Designing a nanobody against a phosphopantetheine binding protein

A phenylalanine near the end of a helix, followed directly by a glutamate and an aspartate, was the most distinctive residue of this site. It placed an aromatic ring beside an acidic patch, with aliphatic helical side chains nearby. The target was a phosphopantetheine binding protein from Actinomycetes, possibly a single domain of it, and the binder was a nanobody (VHH).

Target sequence: MQPRTVDDVPTVIAQEMGRVLSGDPLDLHRDFFLAGGDSVRAVELITRLGERFSDGTEEASARLCSALLLAVFEDATPEALAAVVREHL

Starting nanobody sequence: EVQLVESGGGLVQAGGSLRLSCAASGFISGIASYTWYRQAPGKEREWVAAIGSGGRTKYADSVKGRFTISRDNSKNTVYLQMNSLKPEDTAVYYCNVIRLSPFGEIEEYWGQGTQVTVSS

Backbone model:
Amino acid sequence: MQPRTVDDVPTVIAQEMGRVLSGDPLDLHRDFFLAGGDSVRAVELITRLGERFSDGTEEASARLCSALLLAVFEDATPEALAAVVREHL
Amino acid sequence: EVQLVESGGGLVQAGGSLRLSCAASGFISGIASYTWYRQAPGKEREWVAAIGSGGRTKYADSVKGRFTISRDNSKNTVYLQMNSLKPEDTAVYYCNVIRLSPFGEIEEYWGQGTQVTVSS
């Protein structure tokens, strides 16, 4: 089940960040890069989030991934990325 | 394709300063980030500092307060001002770019690196 409520989005993102980093879900205010991420892992994360939160069309997934890519290098916390996802729900 | 050329590395005594440059050329539209990484002999590559397309900067805790990343968009160049250098900062410093192509593909580019050596 895709998390479609605003309240679930940051938690799901934190879980995906943990999976990409082979660790526990991140704290919702923890920056992905400070938690051990890098550019390669950030691209993997964004791809996973695009698949998880899009409506299943390639166009919707691509739009979300593009928005997340620009955002993750500005503020890579689960809460910050959740704001971007919510704008595309 | 994007080409990245780092410069500004060298030998400096502890407490000194260096300024690294990373000049980007080629298909430079759509750059989402510039990132500096470093790698010391026998260690994993370490993320150091990044600047996003909107100008937001981030720093690793080990360099916060000593290093400043900045960007000159007219020259497609990013800088790393390194102050209060320590022997622990000795490494090859690499510039990394993440770019979004006009076709929506995410592309990653690396420079060849520039050596920084901090002597005690």

All structures, and all judgments of whether a mutation helped, hurt or preserved binding, came from computation rather than measurement. Residues are numbered sequentially along each chain, not by an antibody scheme.

In the starting model, the nanobody's CDR1 and CDR3 lay against the target's helices, around Leu69 and Phe73. The backbone of CDR2 hydrogen-bonded to target Glu74, while framework residues Tyr37 and Trp47 reached target Asp38, Ser39 and Phe33. Each design below carried one mutation in the binder and was compared with the parent sequence, meaning the best sequence up to that point.

1. The first design made Ile106Glu in CDR3, where the isoleucine had rested against target Val43 and Leu69. With this mutation, the complex was predicted to form less readily. No reliable binding arrangement emerged, so the glutamate's contacts could not be read. A carboxylate is costly to pull out of water, and these nonpolar target side chains probably offered nothing in return. The parent was kept.

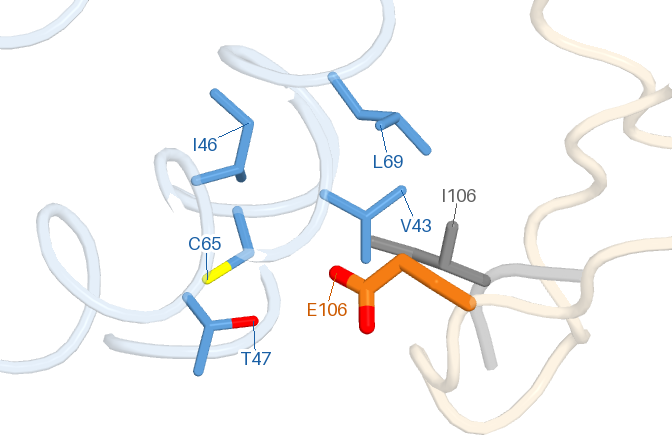
Ile106Glu is shown near target Val43, Ile46 and Leu69, with the old side chain in gray, the new one in orange and target residues in blue. These views use one predicted model apiece and draw its polar contacts as dashes; a bond that most other predictions lack is treated as absent in the text.

2. Ala32Ser added a hydroxyl to a CDR1 alanine whose methyl group had touched target Leu69. Given this mutation, the nanobody was expected to bind worse, and the serine was not adopted. The model could not place the variant with any certainty. The two residues are close in size, so the likelier difficulty was a polar group facing a leucine that could not hydrogen-bond to it.

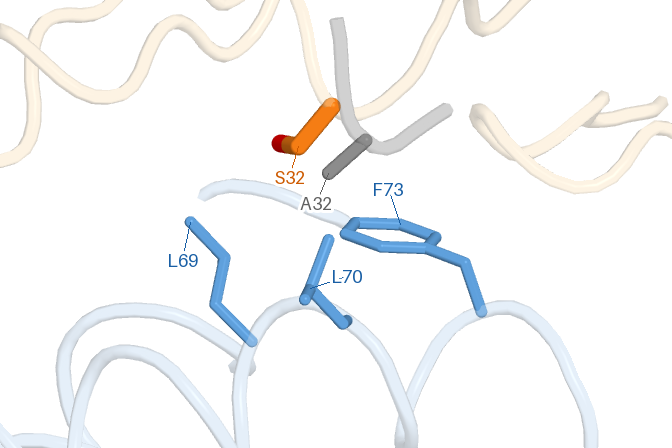
Ala32Ser is shown beside target Leu69, Leu70 and Phe73.

3. Gly52Asn put a side chain on a CDR2 glycine that had only grazed target Phe73 and Glu74. For this variant, predicted binding was weaker than the parent's, and the glycine stayed. No dependable model of the complex was obtained. Binder Ser53 and Gly54, just along the chain, bonded to target Glu74 through their backbone, and an added side chain may have crowded that close approach or altered the loop's shape.

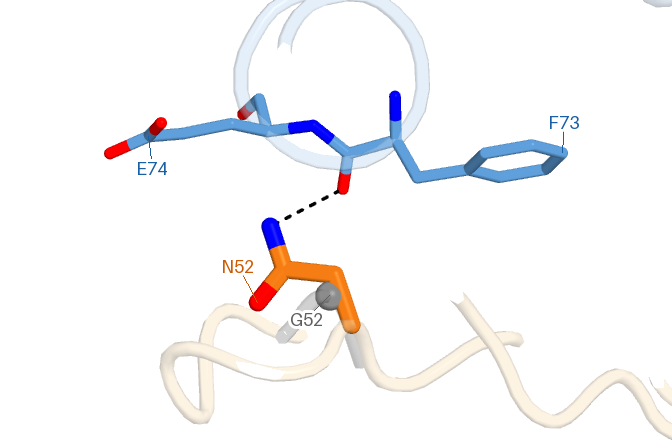
Gly52Asn is shown beside target Phe73 and Glu74.

4. Ala32Lys replaced the small CDR1 contact with target Leu69 by a long, positively charged side chain. The mutation was predicted to undermine the interaction and was set aside. The variant's position on the target remained uncertain. Serine and lysine differ greatly in size but are both polar, which suggested that this spot preferred a nonpolar group in the starting arrangement.

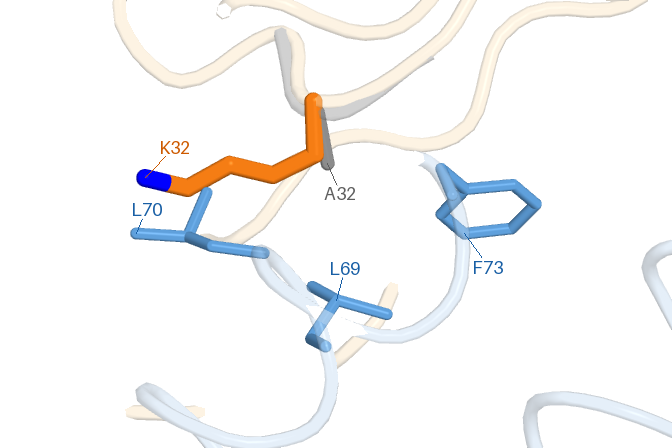
Ala32Lys is shown with target Leu69, Leu70 and Phe73, the variant superimposed on the parent's pose.

5. Leu100Gly removed a CDR3 side chain that had lain against target Ser66 and Leu69. After this mutation, the complex was expected to form about as readily as before. The glycine kept only a glancing contact with target Leu69. The leucine apparently contributed little net benefit here, a reminder that a visible contact need not be an important one. With no clear gain, the parent stood.

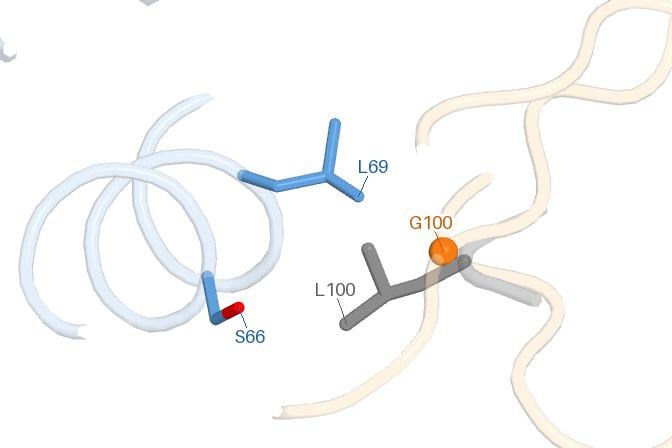
Leu100Gly is shown beside target Ser66 and Leu69.

6. Lys58Gly removed a CDR2 lysine that had leaned on target Asp31, formed a salt bridge with it and hydrogen-bonded to the backbone of target Glu74. The nanobody carrying this mutation was predicted to bind worse, so the lysine was retained. No trustworthy complex was modelled. Glycine takes away the charge and the whole side chain while also loosening the backbone, so the loss could not be assigned to the salt bridge alone.

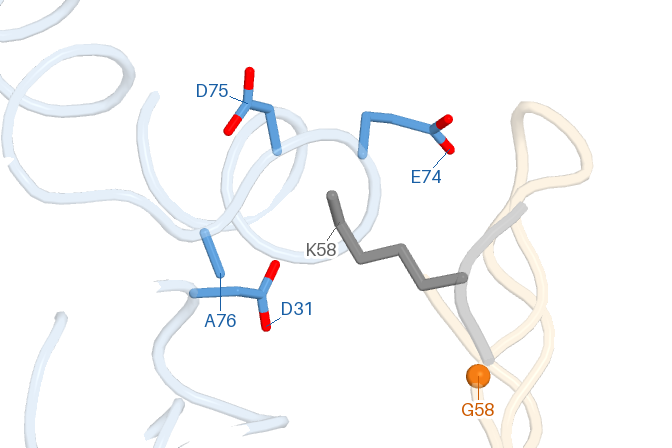
Lys58Gly is shown with target Asp31, Glu74, Asp75 and Ala76.

7. Ile106Val shortened by one carbon the CDR3 side chain that met target Val43 and Leu69. Expected binding for this variant was on par with the parent's, and the parent was kept. Valine reached the same target residues. Taken with the glutamate in design 1, this suggested that nonpolar character mattered more at this position than exact length.

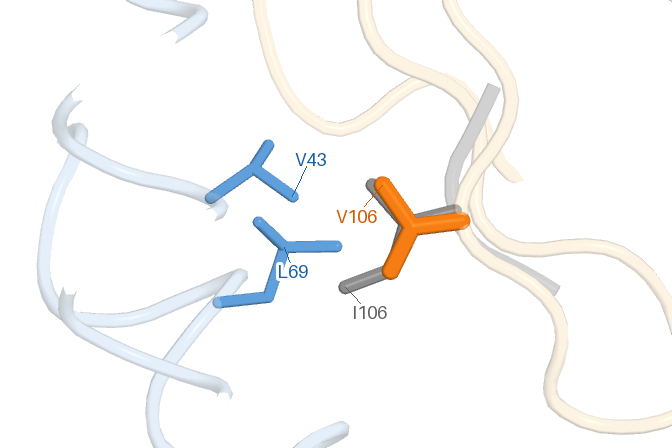
Ile106Val is shown beside target Val43 and Leu69.

8. Lys58Asn put a shorter, neutral amide in place of the lysine that bonded to target Asp31 and the Glu74 backbone. The computed interaction was essentially undisturbed, and the parent remained. Asparagine only brushed target Asp31 and Phe33, and the salt bridge was gone. That bridge therefore seemed dispensable, and the trouble with glycine more likely came from having no side chain at all or too flexible a backbone.

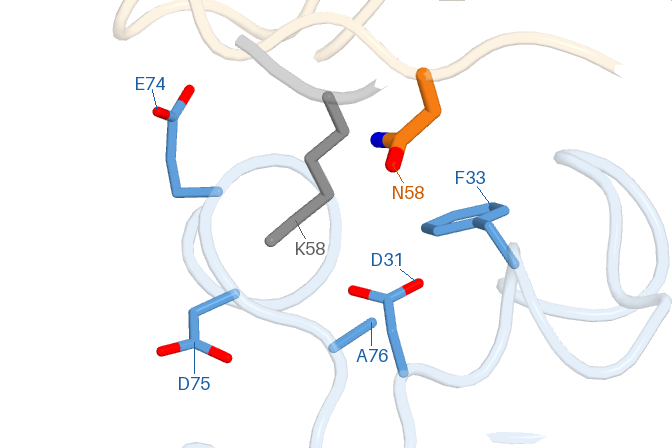
Lys58Asn is shown with target Asp31, Phe33, Glu74 and Asp75.

9. Gly52Leu introduced a bulky hydrophobic side chain where the glycine had just reached target Phe73 and Glu74. The complex was predicted to form less readily with this mutation, which was dropped. The modelling found no convincing placement. Since both a polar and a nonpolar replacement had fared poorly, limited room or backbone geometry was a better explanation than polarity.

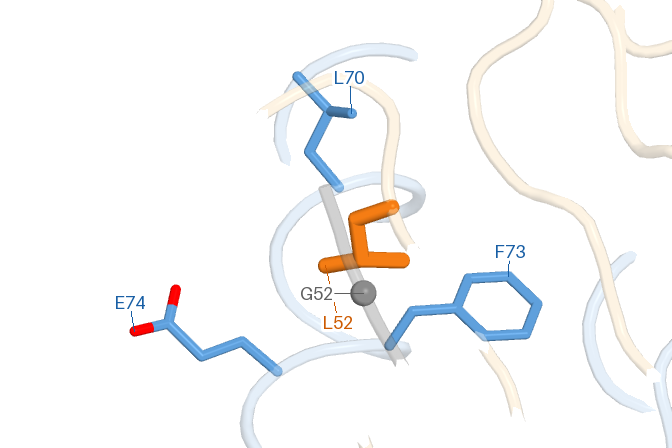
Gly52Leu is shown with target Leu70, Phe73 and Glu74.

10. Glu108Thr removed a negative charge from CDR3, at a residue in faint contact with target Ser39 and Val40. The mutated nanobody was expected to bind much as before, and the parent was kept. Threonine made no consistent contact with the target. Elsewhere, binder Thr35 met target Ser39 and binder Trp110 met target Val40, while binder Lys58 gained contact with target Phe73 and lost its bond to the Glu74 backbone. Position 108 appeared peripheral, with the surrounding adjustments roughly cancelling.

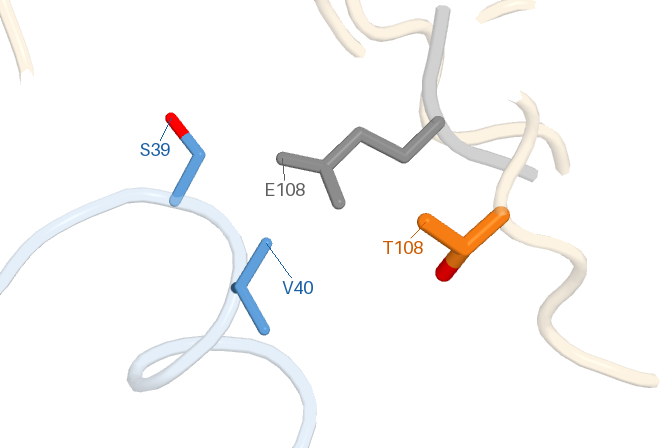
Glu108Thr is shown near target Ser39 and Val40.

11. Ser33Arg placed a long, positive side chain in CDR1, where the serine had touched target Phe73. For this variant, predicted binding was far stronger than the parent's, and it became the new parent sequence. The arginine formed a salt bridge with target Asp31, lay against target Phe33 and Phe73, and hydrogen-bonded to the backbone of target Val72. Arginine probably suited this spot because its aliphatic stem and flat guanidinium group can lie along aromatic rings while donating hydrogen bonds in several directions. The nanobody also shifted on the target. Binder Ile31 now met target Phe73, binder Ala50 met target Leu34, and binder Ser53 made a backbone-to-backbone hydrogen bond with target Phe73. In exchange, binder Ala32 left target Leu69, and binder Tyr37 lost its contact with target Asp38 and its bond to the Ser39 backbone. The gain may thus have reflected the whole rearrangement.

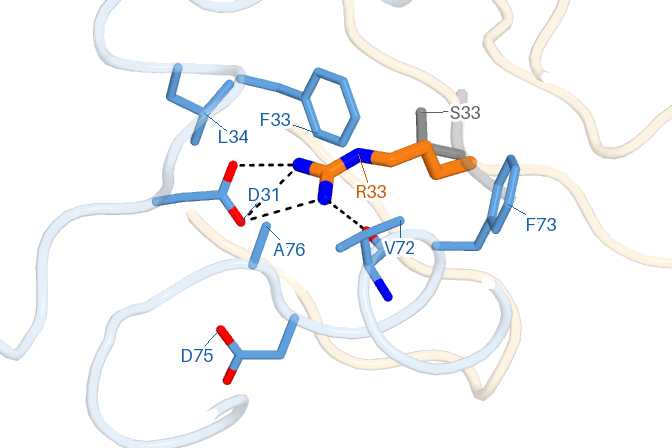
Ser33Arg is shown with target Asp31, Phe33, Val72 and Phe73, the earlier binder superimposed on the variant's pose.

12. Arg33Trp substituted a large aromatic ring for the arginine that linked target Asp31, Phe33, Val72 and Phe73. The mutation was predicted to undermine the interaction severely, so arginine stayed. No reliable arrangement of the complex was found. Tryptophan might seem a natural partner for phenylalanines, but it is rigid and cannot form a salt bridge. Bulk and aromatic character were evidently not enough.

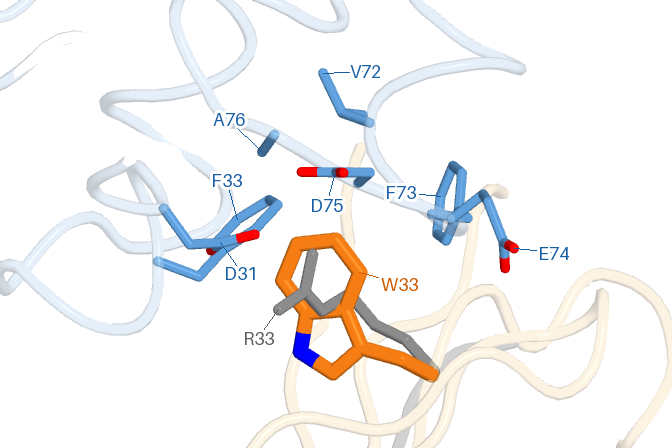
Arg33Trp is shown with target Asp31, Phe33, Val72 and Phe73, the variant superimposed on the parent's pose.

13. Arg56Lys exchanged one positive residue for another in CDR2. In the current parent, the arginine lay against target Asp75 and formed a salt bridge with it, while its backbone bonded to target Glu74. With lysine, the complex was predicted to form more readily, and this design became the parent sequence. Lysine made the same contacts, so they did not explain the improvement. Its slimmer tip may simply have fitted better beside the aspartate.

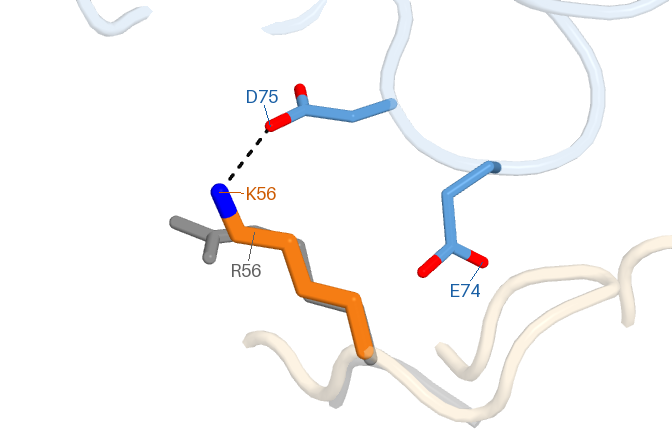
Arg56Lys is shown beside target Glu74 and Asp75.

14. Lys58Trp replaced a lysine that by now touched target Asp31 and Leu34 and formed salt bridges with target Asp31 and Asp75. Given this mutation, the nanobody was expected to bind about equally well, and the lysine was kept. The indole ring lay against target Asp31, Leu34 and Asp75 without the salt bridges. Binder Ile31 also gained contact with target Leu70, and binder Ile106 with target Val43. Added surface contact may have offset the lost charge, and, as with asparagine, position 58 did not seem to need a positive residue.

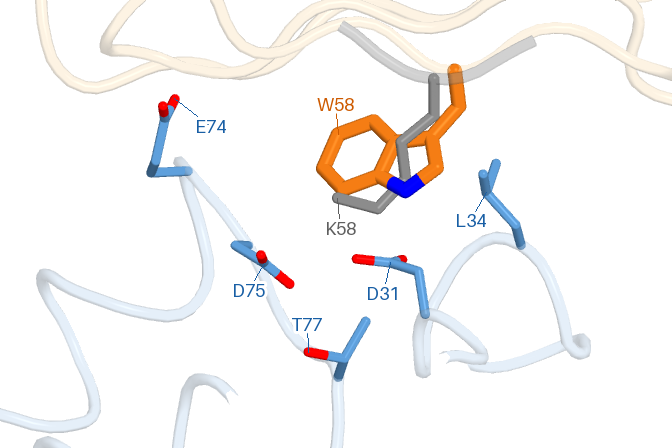
Lys58Trp is shown with target Asp31, Leu34, Glu74 and Asp75.

15. Gly54Arg added a positive side chain to a CDR2 glycine whose backbone hydrogen-bonded to target Glu74. Predicted binding for this variant was far weaker than the parent's, and it was discarded. The backbone bond survived and the arginine rested against target Glu74, though without a salt bridge. These contacts did not account for so large a loss. One possibility was that the turn required a backbone conformation that glycine adopts more easily than other residues.

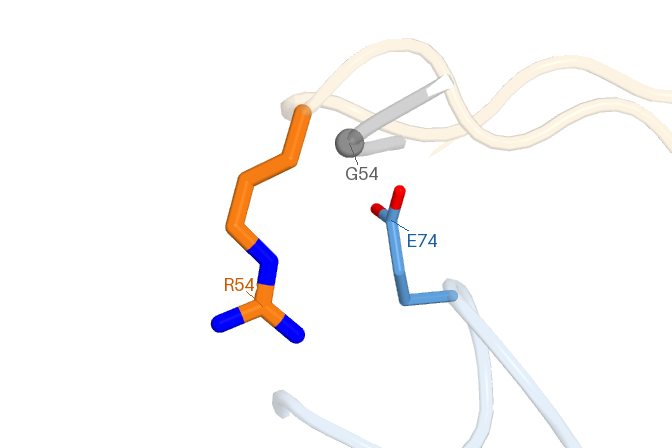
Gly54Arg is shown beside target Glu74.

16. Gly52Thr placed a small, branched side chain at the glycine lying lightly against target Phe73 and Glu74. The computed interaction was greatly weakened, and the parent was kept. The variant could not be placed reliably on the target. Threonine fared poorly in this improved parent, as asparagine and leucine had in the original, which suggested that even a modest side chain was too much here.

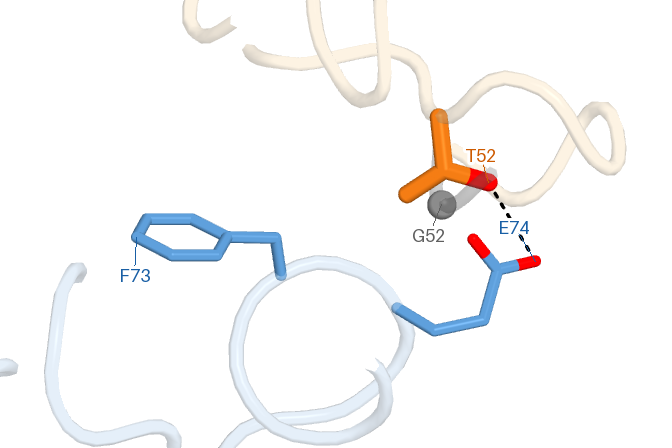
Gly52Thr is shown beside target Phe73 and Glu74.

17. Gly52Pro swapped the most flexible residue for the most constrained, at the same marginal contact with target Phe73 and Glu74. With this mutation, the complex was predicted to form far less readily, so glycine was again retained. Proline pressed against target Glu74, and binder Glu108 gained a hydrogen bond to target Ser39. However, binder Ser53, Gly55 and Lys56 all lost their backbone bonds to target Glu74. This supported the inference that Gly52 mattered by letting the neighboring backbone wrap around the glutamate.

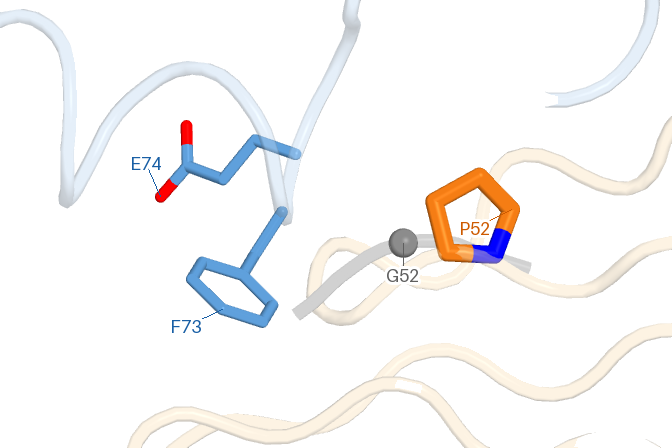
Gly52Pro is shown beside target Phe73 and Glu74.

18. Arg33Lys kept the positive charge of the CDR1 arginine that engaged target Asp31, both phenylalanines and the Val72 backbone. The nanobody bearing this mutation was expected to bind far worse, and arginine remained. Lysine preserved the salt bridge to target Asp31 and the contact with target Phe73, but lost target Phe33 and the bond to Val72. Binder Lys58 also lost its salt bridge to target Asp31. The guanidinium's shape and hydrogen bonding therefore seemed to matter along with its charge. The same exchange had been favorable at position 56, so how conservative a mutation was depended on its surroundings.

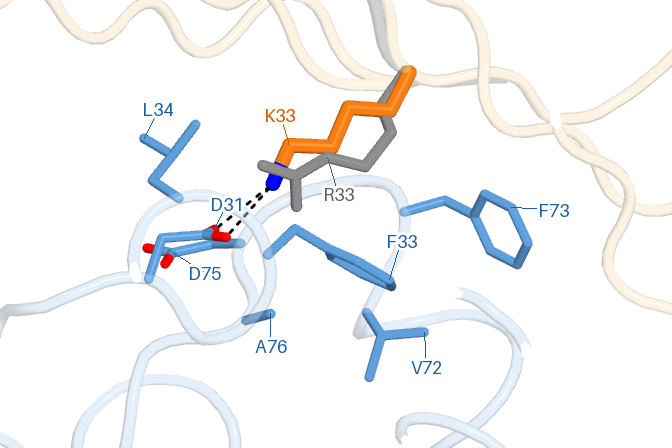
Arg33Lys is shown with target Asp31, Phe33, Val72 and Phe73.

19. Ile31Gln put a polar amide in CDR1, where the isoleucine had rested on target Phe73. For this variant, expected binding was comparable to the parent's, and the mutation was not carried forward. Glutamine kept the contact with target Phe73 and also reached target Leu70. Its methylene groups could probably supply the nonpolar contact while the amide stayed near water.

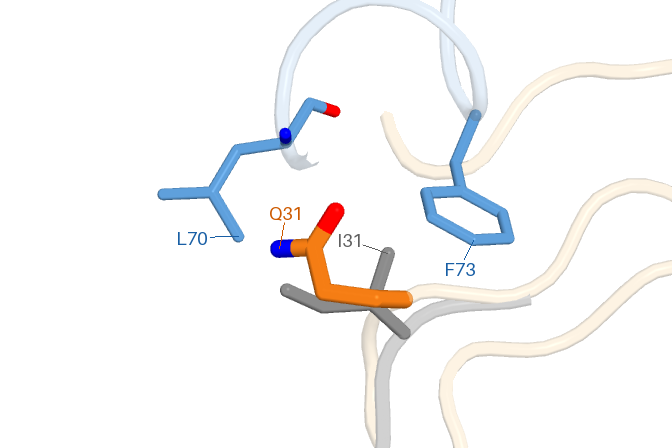
Ile31Gln is shown beside target Leu70 and Phe73.

The best design overall was design 13, which carried Ser33Arg and Arg56Lys. Its interface was modelled with confidence, and its predicted binding was far better than that of the starting nanobody.

Final nanobody sequence: EVQLVESGGGLVQAGGSLRLSCAASGFISGIARYTWYRQAPGKEREWVAAIGSGGKTKYADSVKGRFTISRDNSKNTVYLQMNSLKPEDTAVYYCNVIRLSPFGEIEEYWGQGTQVTVSS

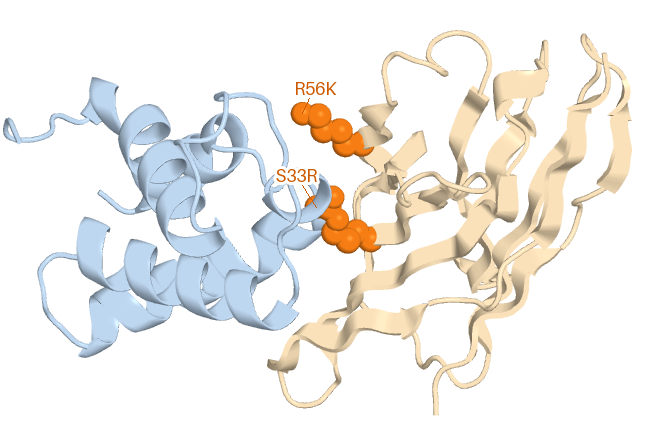
The whole final complex is shown with the target in pale blue, the binder in pale orange and the side chains that differ from the start as orange spheres.

For this target, the predictions favored an interface built around target Phe73 and Glu74. Binder position 33 called for arginine, which joined target Asp31, Phe33, Phe73 and the Val72 backbone as neither serine nor lysine did, and which tryptophan could not replace. In CDR2, the backbone of residues 53 to 56 held target Glu74, with glycine preferred at 52 and 54 and lysine preferred over arginine at 56, opposite target Asp75.

Around this core, binder Ile98, Leu100 and Ile106 covered the target's hydrophobic helical surface, and binder Trp47 and Ala50 met target Leu34. Position 106 favored an aliphatic side chain, while positions 31, 58, 100 and 108 each accepted a quite different residue in the parent where they were tested. The predictions argued against side chains at 52, arginine at 54 and glycine at 58, and, in the starting arrangement, against polar residues at 32 or a negative charge at 106.